The starting design is an 88-residue helical minibinder, and its target is an ABM domain-containing protein from an unclassified Marinomonas. At the outset, the binder has no well-defined position on the target. All structures and binding effects here, however believable, are computed rather than measured.

Target: MSNPVTILAPIKLAQGVTEAELLVASDTFQKEFVDHEACILRRELVKKSDTEYLDIVQFSDEQSVYQIMEKEQNHPVCQAFFALMSFSEEELASPLPIYQSLTTHTA

Starting binder: SKKIEEYLKEIEKLSEELEKIIEKKGLKDSKKLKSVLYAFNYVVDETPSLARAYLRIMLNETEDEEIKEIARKMLDIIDKVIEEKEKQ

Co-folded model of the target and the binder:
């Protein structure tokens, strides 16, 4: 039984990393990792400000989130993408909230 | 451009040397350094500014002076690649 969930992953760029660089890295991450993972249903990278972005990712179920997180730990493309980001100690220690995906409307 | 091709070949040689050094030393940071170097090699031809960002990250990540020395040489050459592409 499918029970889709959504993660809202905040992105702060590491010192000196530009938006253009983030977008190239995001494209690499999409092509080399995300596109191969059937349990990742949707992904949208959005911008709040010059330093604050949000990666909105929908998964087939909550278990898929944990399986993907485990795969990412040793995947060089994933780790290179995350290396462009700045994380606080609190963010590293706390799991991201997992939202139930109730409905999706598209045009 | 013949100049850019020569620079990229020089970078490729240094990158191969750096990969061997990272593997040989077996440092605690080796996994992250390998991942960053992999990303560098993947983007260096198309997006040298992103490749430069990965080299800066590598320099901040490691305390190993041998790795740092090679990464600095690669940074100098990447600057030349960026400068040359801007002329194009």
């Amino acid at each position: 039984m499918s029970n889709p969930v959504t993660i809202l992953a905040p992105i702060k760029l590491a010192q000196g990393v530009t938006e253009a660089e983030l977008l190239v890295a995001s494209d690499t991450f999409q092509k080399e990792f995300v596109d191969h993972e059937a349990c990742i249903l949707r992904r949208e990278l959005v911008k709040k400000s010059d330093t604050e972005y949000l990666d909105i990712v929908q998964f087939s179920d909550e278990q898929s989130v944990y399986q993907i997180m485990e795969k990412e730990q040793n995947h060089p493309v994933c780790q290179a993408f995350f290396a462009l980001m700045s994380f606080s100690e609190e963010e590293l220690a706390s799991p991201l909230p997992i939202y139930q995906s109730l409905t999706t409307h598209t045009a | 451009s013949k100049k850019i091709e020569e620079y990229l070949k020089e970078i490729e040689k240094l990158s191969e040397e750096l990969e061997k050094i990272i593997e040989k030393k077996g440092l605690k940071d080796s996994k992250k350094l390998k991942s960053v170097l992999y990303a560098f090699n993947y983007v260096v031809d198309e997006t040298p500014s992103l490749a430069r960002a990965y080299l800066r990250i590598m320099l901040n990540e490691t305390e190993d002076e041998e790795i740092k020395e090679i990464a600095r040489k690669m940074l100098d050459i990447i600057d030349k690649v960026i400068e040359e592409k801007e002329k194009q």

Every replacement is in the binder. Each variant is built from and compared with the reference, the best design so far.

## Variant 1: positions 32 and 35

Problem: What do p.Lys32Pro and p.Ser35Asn do in helix 2?

Solution: Predicted binding is weaker. Neither design docks reliably, so contacts offer no explanation, though proline may disturb the helix.

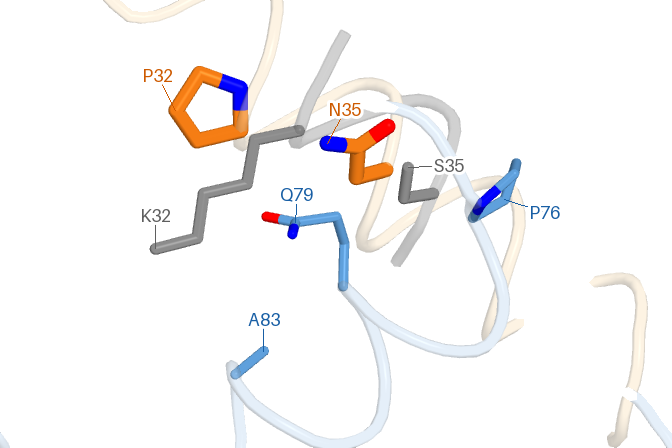
p.Lys32Pro and p.Ser35Asn near target Pro76, Gln79 and Ala83, with old side chains gray, new ones orange and target residues blue. Here and below, any dashes link polar atoms that lie close in one sampled model; the description keeps to bonds found in a majority of the models.

## Variant 2: position 50

Problem: How does p.Leu50Phe fare in helix 3?

Solution: It is predicted to diminish binding. Phenylalanine is bulkier and more rigid than leucine, but without a settled pose, poor fit is only a guess.

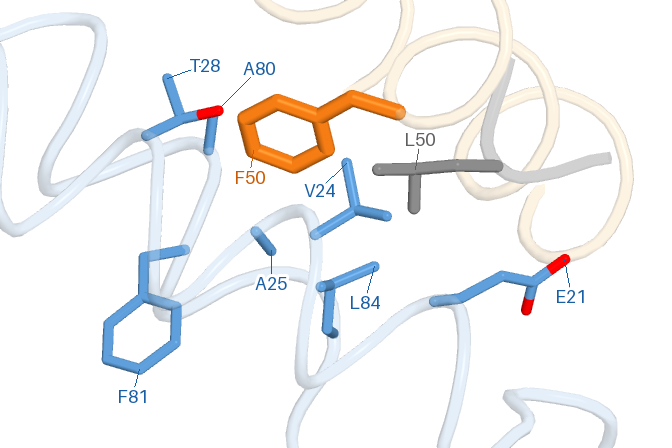
p.Leu50Phe near target Val24, Ala25 and Leu84.

## Variant 3: positions 38 and 53

Problem: What follows from p.Tyr38Pro in helix 2 with p.Ala53Val in helix 3?

Solution: Predicted binding hardly changes. The binder's placement remains uncertain, so this says little about either position.

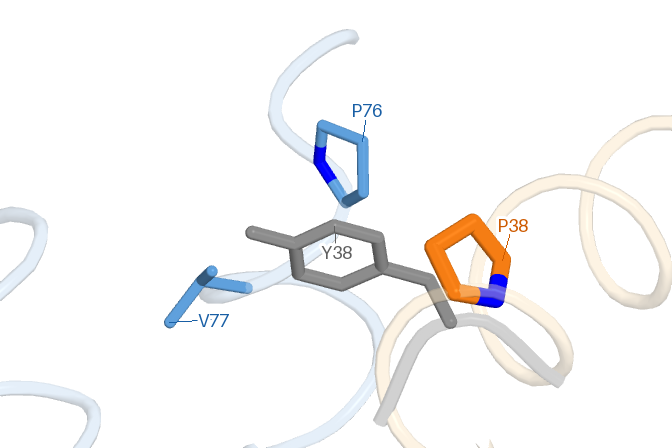
p.Tyr38Pro near target Pro76 and Val77.

## Variant 4: positions 49 and 50

Problem: What if p.Ser49Asp accompanies p.Leu50Phe in helix 3?

Solution: The pair comes out behind in the prediction, again without a reliable pose. The added negative charge does not rescue the phenylalanine.

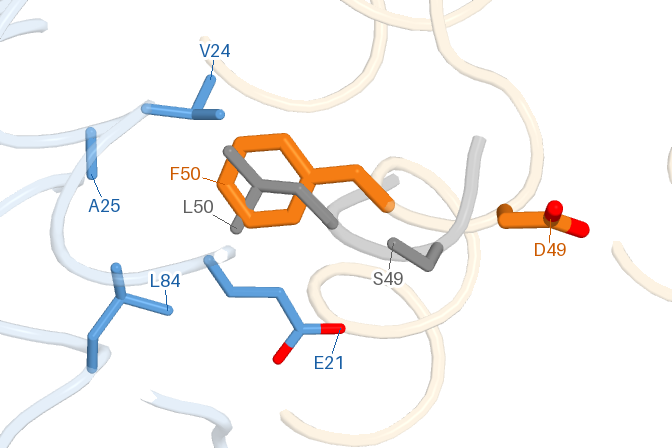
p.Ser49Asp and p.Leu50Phe near target Glu21, Val24 and Leu84.

## Variant 5: positions 24 and 49

Problem: How do p.Lys24Glu in helix 1 and p.Ser49Thr in helix 3 compare with the reference?

Solution: The prediction is about level. Reversing a charge and adding a methyl group leave the docking unresolved, and the starting design remains the reference.

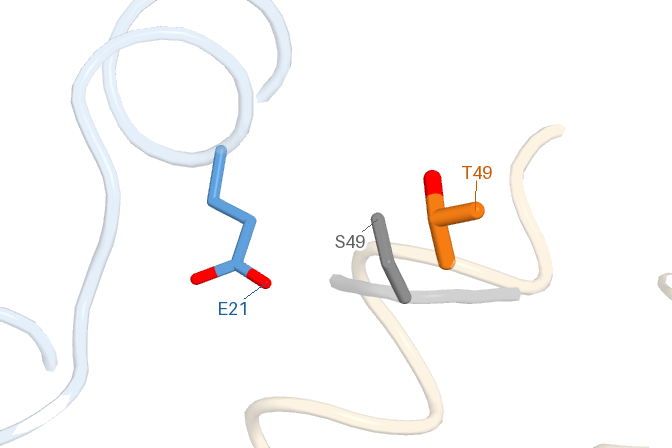
p.Ser49Thr near target Glu21.

## Variant 6: positions 35 and 46

Problem: What happens with p.Ser35Met and p.Glu46Lys in helix 2?

Solution: Predicted binding is stronger, and a definite pose emerges. Met35 rests against target Phe82 and Ala83, offering a long, nonpolar side chain in place of a small, polar one. Lys46 grazes target Glu32, where glutamate might have been repelled. Either or both could be responsible, and both enter the reference.

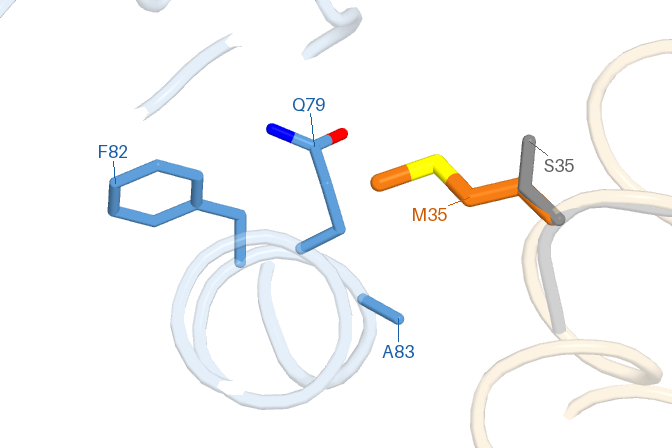
p.Ser35Met near target Gln79, Phe82 and Ala83, with the old binder overlaid on the new pose.

## Variant 7: position 46

Problem: What is the effect of p.Lys46Gln in helix 2?

Solution: It is predicted to weaken binding. Neutral glutamine loses lysine's light contact with target Glu32, and binder Met35 slips off target Phe82. Positive charge seems useful here even without close pairing.

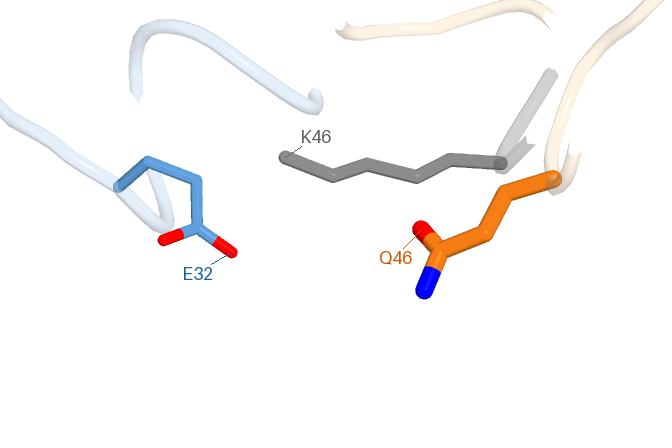
p.Lys46Gln near target Glu32.

## Variant 8: positions 57 and 60

Problem: How does helix 3 take p.Ile57Met and p.Asn60Val?

Solution: The variant comes out behind in the prediction, and its pose becomes uncertain. In the reference, Ile57 nestles against target Ala14, Val17 and Leu84, while Asn60 brushes target Gln15. Flexible methionine may fit that nonpolar patch less well, or valine may be a poor neighbor for the polar glutamine.

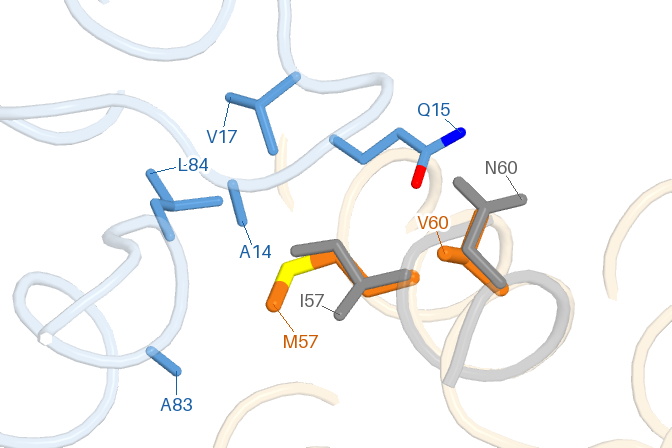
p.Ile57Met and p.Asn60Val near target Ala14, Gln15, Val17 and Leu84.

## Variant 9: positions 39 and 56

Problem: What comes of p.Ala39Gln in helix 2 with p.Arg56His in helix 3?

Solution: Predicted binding is much weaker, with no dependable pose. Ala39 sits against target Ala80, where glutamine may lack room. Arg56 forms a salt bridge with target Glu21 and a hydrogen bond to the backbone of target Gly16, a role that shorter, mostly neutral histidine is unlikely to fill. Either replacement could explain the drop.

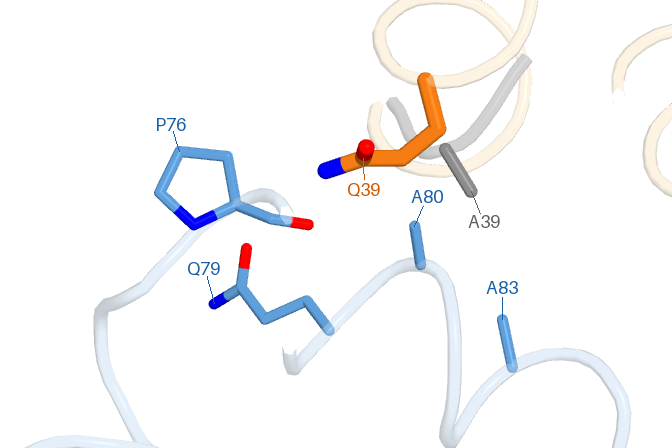
p.Ala39Gln near target Gln79, Ala80 and Ala83.

## Variant 10: position 35

Problem: What does p.Met35Ala do in helix 2?

Solution: It is predicted to diminish binding, and the binder no longer settles into place. Alanine probably cannot cover target Phe82 and Ala83 as methionine does. This lone replacement shows that Met35 matters to the prediction in its own right.

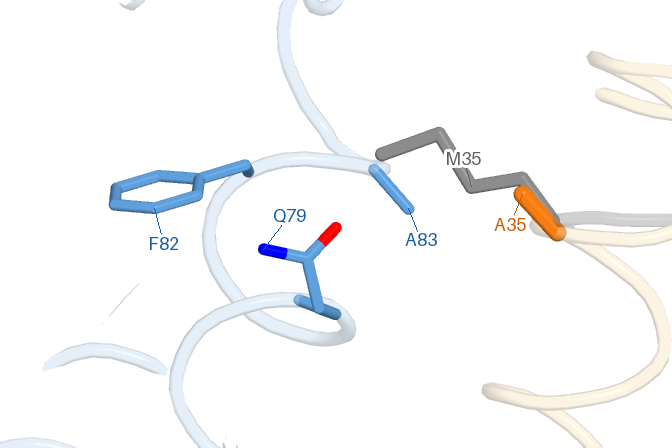
p.Met35Ala near target Gln79, Phe82 and Ala83, with the variant overlaid on the earlier pose.

## Variant 11: positions 56 and 57

Problem: How do p.Arg56Glu and p.Ile57Leu fare in helix 3?

Solution: They come out far behind in the prediction, without a clear pose. Glutamate puts a negative charge where arginine pairs with target Glu21, making repulsion a likely cause. Leucine's different branching may also upset the fit against target Ala14, Val17 and Leu84.

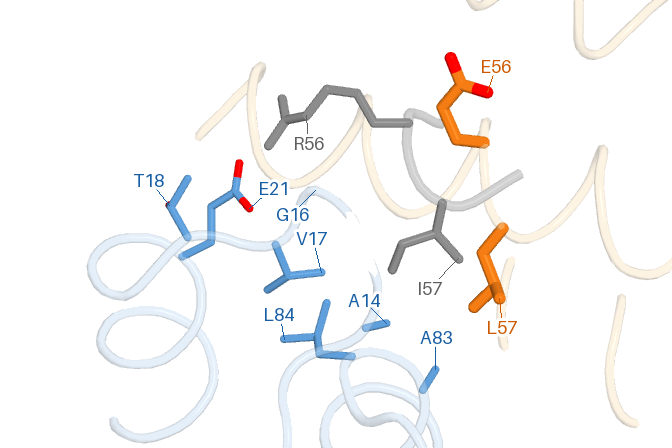
p.Arg56Glu and p.Ile57Leu near target Gly16, Val17, Glu21 and Leu84.

## Variant 12: position 32

Problem: What does p.Lys32Arg change in helix 2?

Solution: It is predicted to boost binding greatly. Lysine hydrogen-bonds to the backbone of target Met85, and arginine keeps that bond while also reaching the backbone of target Ala83. The charge is unchanged, so the gain probably reflects arginine's broad guanidinium group, which can span neighboring carbonyls. Binder Asn60 also settles against target Gln15. Arg32 joins the reference.

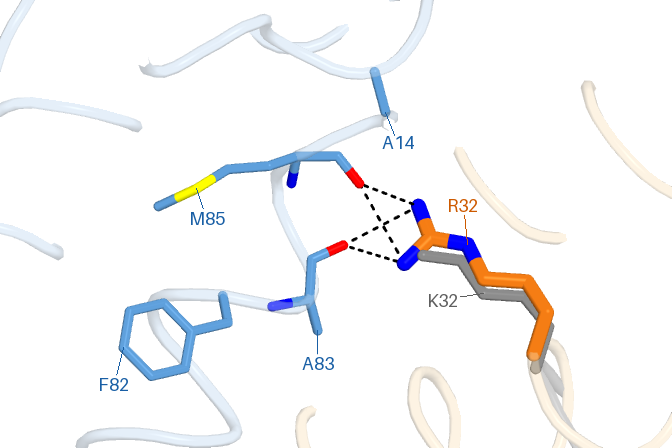
p.Lys32Arg near target Phe82, Ala83 and Met85.

## Variant 13: positions 10 and 23

Problem: What about p.Glu10Gln and p.Glu23Lys in helix 1?

Solution: Predicted binding stays about the same. Neither position makes lasting contact with the target before or after, which may be why their charges matter little. The reference is unchanged.

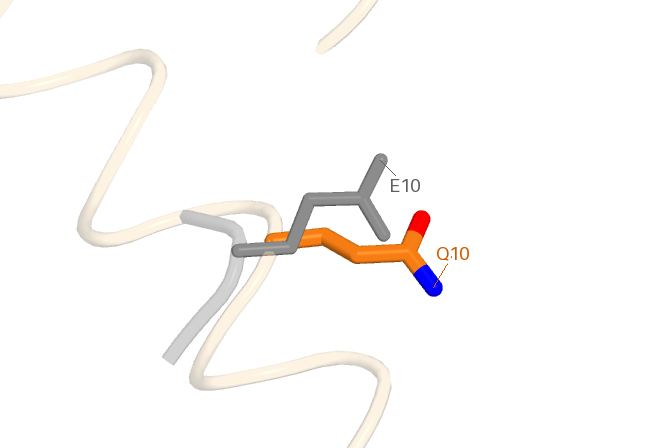
p.Glu10Gln, with no target residue close enough to draw.

## Variant 14: positions 11 and 47

Problem: What results from p.Ile11Ala in helix 1 with p.Thr47Leu in the loop after helix 2?

Solution: The pair is predicted to strengthen binding. Threonine only skims target Val24, whereas the larger, nonpolar leucine lies against both Val24 and Thr28. Binder Lys46 now forms a salt bridge with target Glu32, although binder Tyr38 leaves target Pro76. Position 11 has no stable target contact either way, so Leu47 is the likelier contributor, but it is not tested alone. Both replacements carry forward.

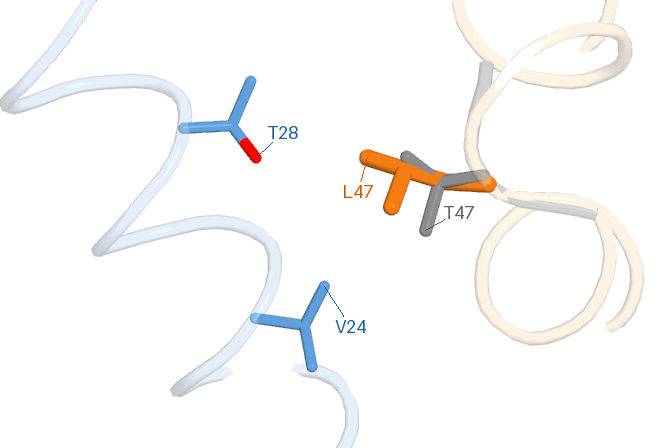
p.Thr47Leu near target Val24 and Thr28.

## Variant 15: positions 36 and 54

Problem: How do p.Val36Ile in helix 2 and p.Tyr54Val in helix 3 turn out?

Solution: Predicted binding is far weaker. Tyr54 hydrogen-bonds to the backbone of target Ala80 and lies against Ala80, Ala83 and Leu84. Valine, short and lacking a hydroxyl, loses the bond and Leu84. Ile36 also loses valine's faint touch on target Ala83.

Elsewhere, binder Met35, Leu47 and Leu50 lose target Phe82, Val24 and Glu21, respectively, while binder Tyr38 and Ala39 pick up target Pro76 and Gln79. Removing the tyrosine may unsettle the wider interface, though Ile36 could contribute.

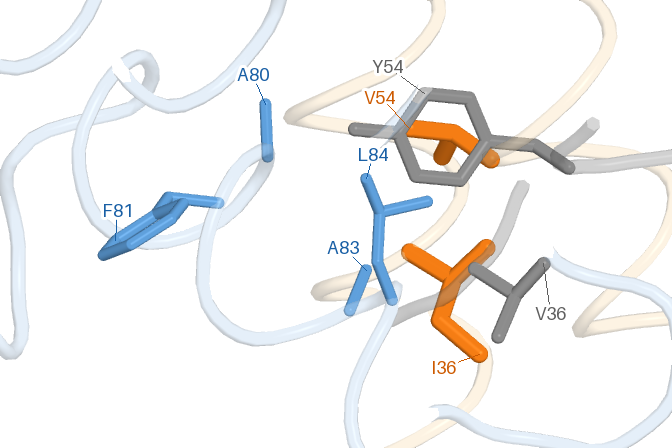
p.Val36Ile and p.Tyr54Val near target Ala80, Ala83 and Leu84.

## Variant 16: positions 42 and 54

Problem: What follows from p.Tyr42Glu in helix 2 and p.Tyr54Gln in helix 3?

Solution: The variant comes out far behind in the prediction. Tyr42 hydrogen-bonds to target Glu32 and rests on target Pro76 and Val77, but glutamate keeps only Pro76. It may also repel target Glu32, whose salt bridge with binder Lys46 disappears. Gln54 loses tyrosine's backbone bond and merely brushes target Ala80, Ala83 and Leu84. Both rings seem useful, though their effects cannot be separated.

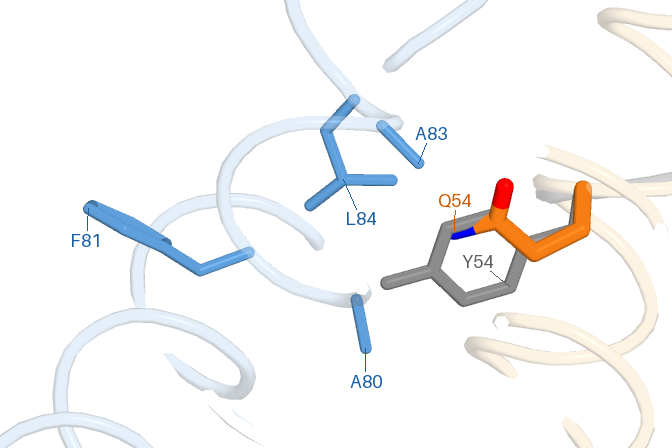
p.Tyr54Gln near target Ala80, Ala83 and Leu84.

## What the target wants

The best design is variant 14, carrying p.Ile11Ala, p.Lys32Arg, p.Ser35Met, p.Glu46Lys and p.Thr47Leu. Its predicted binding is far stronger than that of the starting design, and its modelled interface is well defined.

Final binder: SKKIEEYLKEAEKLSEELEKIIEKKGLKDSKRLKMVLYAFNYVVDKLPSLARAYLRIMLNETEDEEIKEIARKMLDIIDKVIEEKEKQ

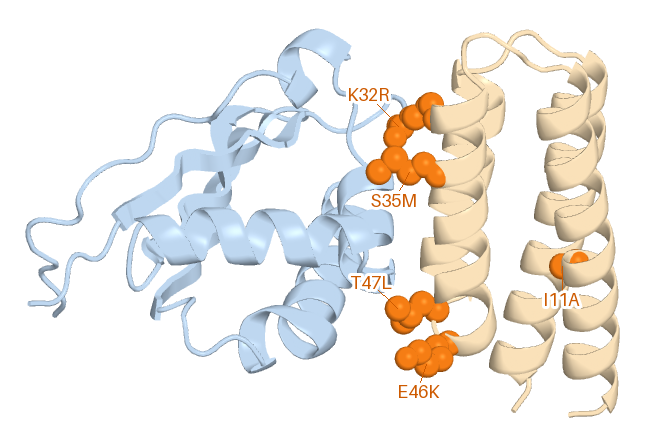
The final complex, with the target pale blue, the binder pale orange and side chains that differ from the start as orange spheres.

The predictions favor a nonpolar center on binder helices 2 and 3 and their connecting loop. Long Met35 covers target Gln79, Phe82 and Ala83, and small Ala39 fits against target Ala80. Leu47 meets target Val24 and Thr28, Leu50 lies along target Glu21, Val24, Ala25 and Leu84, and branched Ile57 sits against target Ala14, Val17 and Leu84. Tyrosines at binder positions 42 and 54 combine packing with hydrogen bonds to target Glu32 and the Ala80 backbone, respectively.

Around that center, the predictions favor positive charges and hydrogen-bond donors. Binder Arg32 engages the target backbone at Ala83 and Met85, Lys46 pairs with target Glu32, Arg56 pairs with target Glu21, and Asn60 bonds to the backbone of target Gln15.

Single replacements argue against alanine at binder position 35, glutamine at 46 and, in a design without a settled pose, phenylalanine at 50. Paired replacements suggest, less conclusively, avoiding acids at 42 and 56, extra bulk at 39, other nonpolar shapes at 57 and loss of the tyrosine at 54.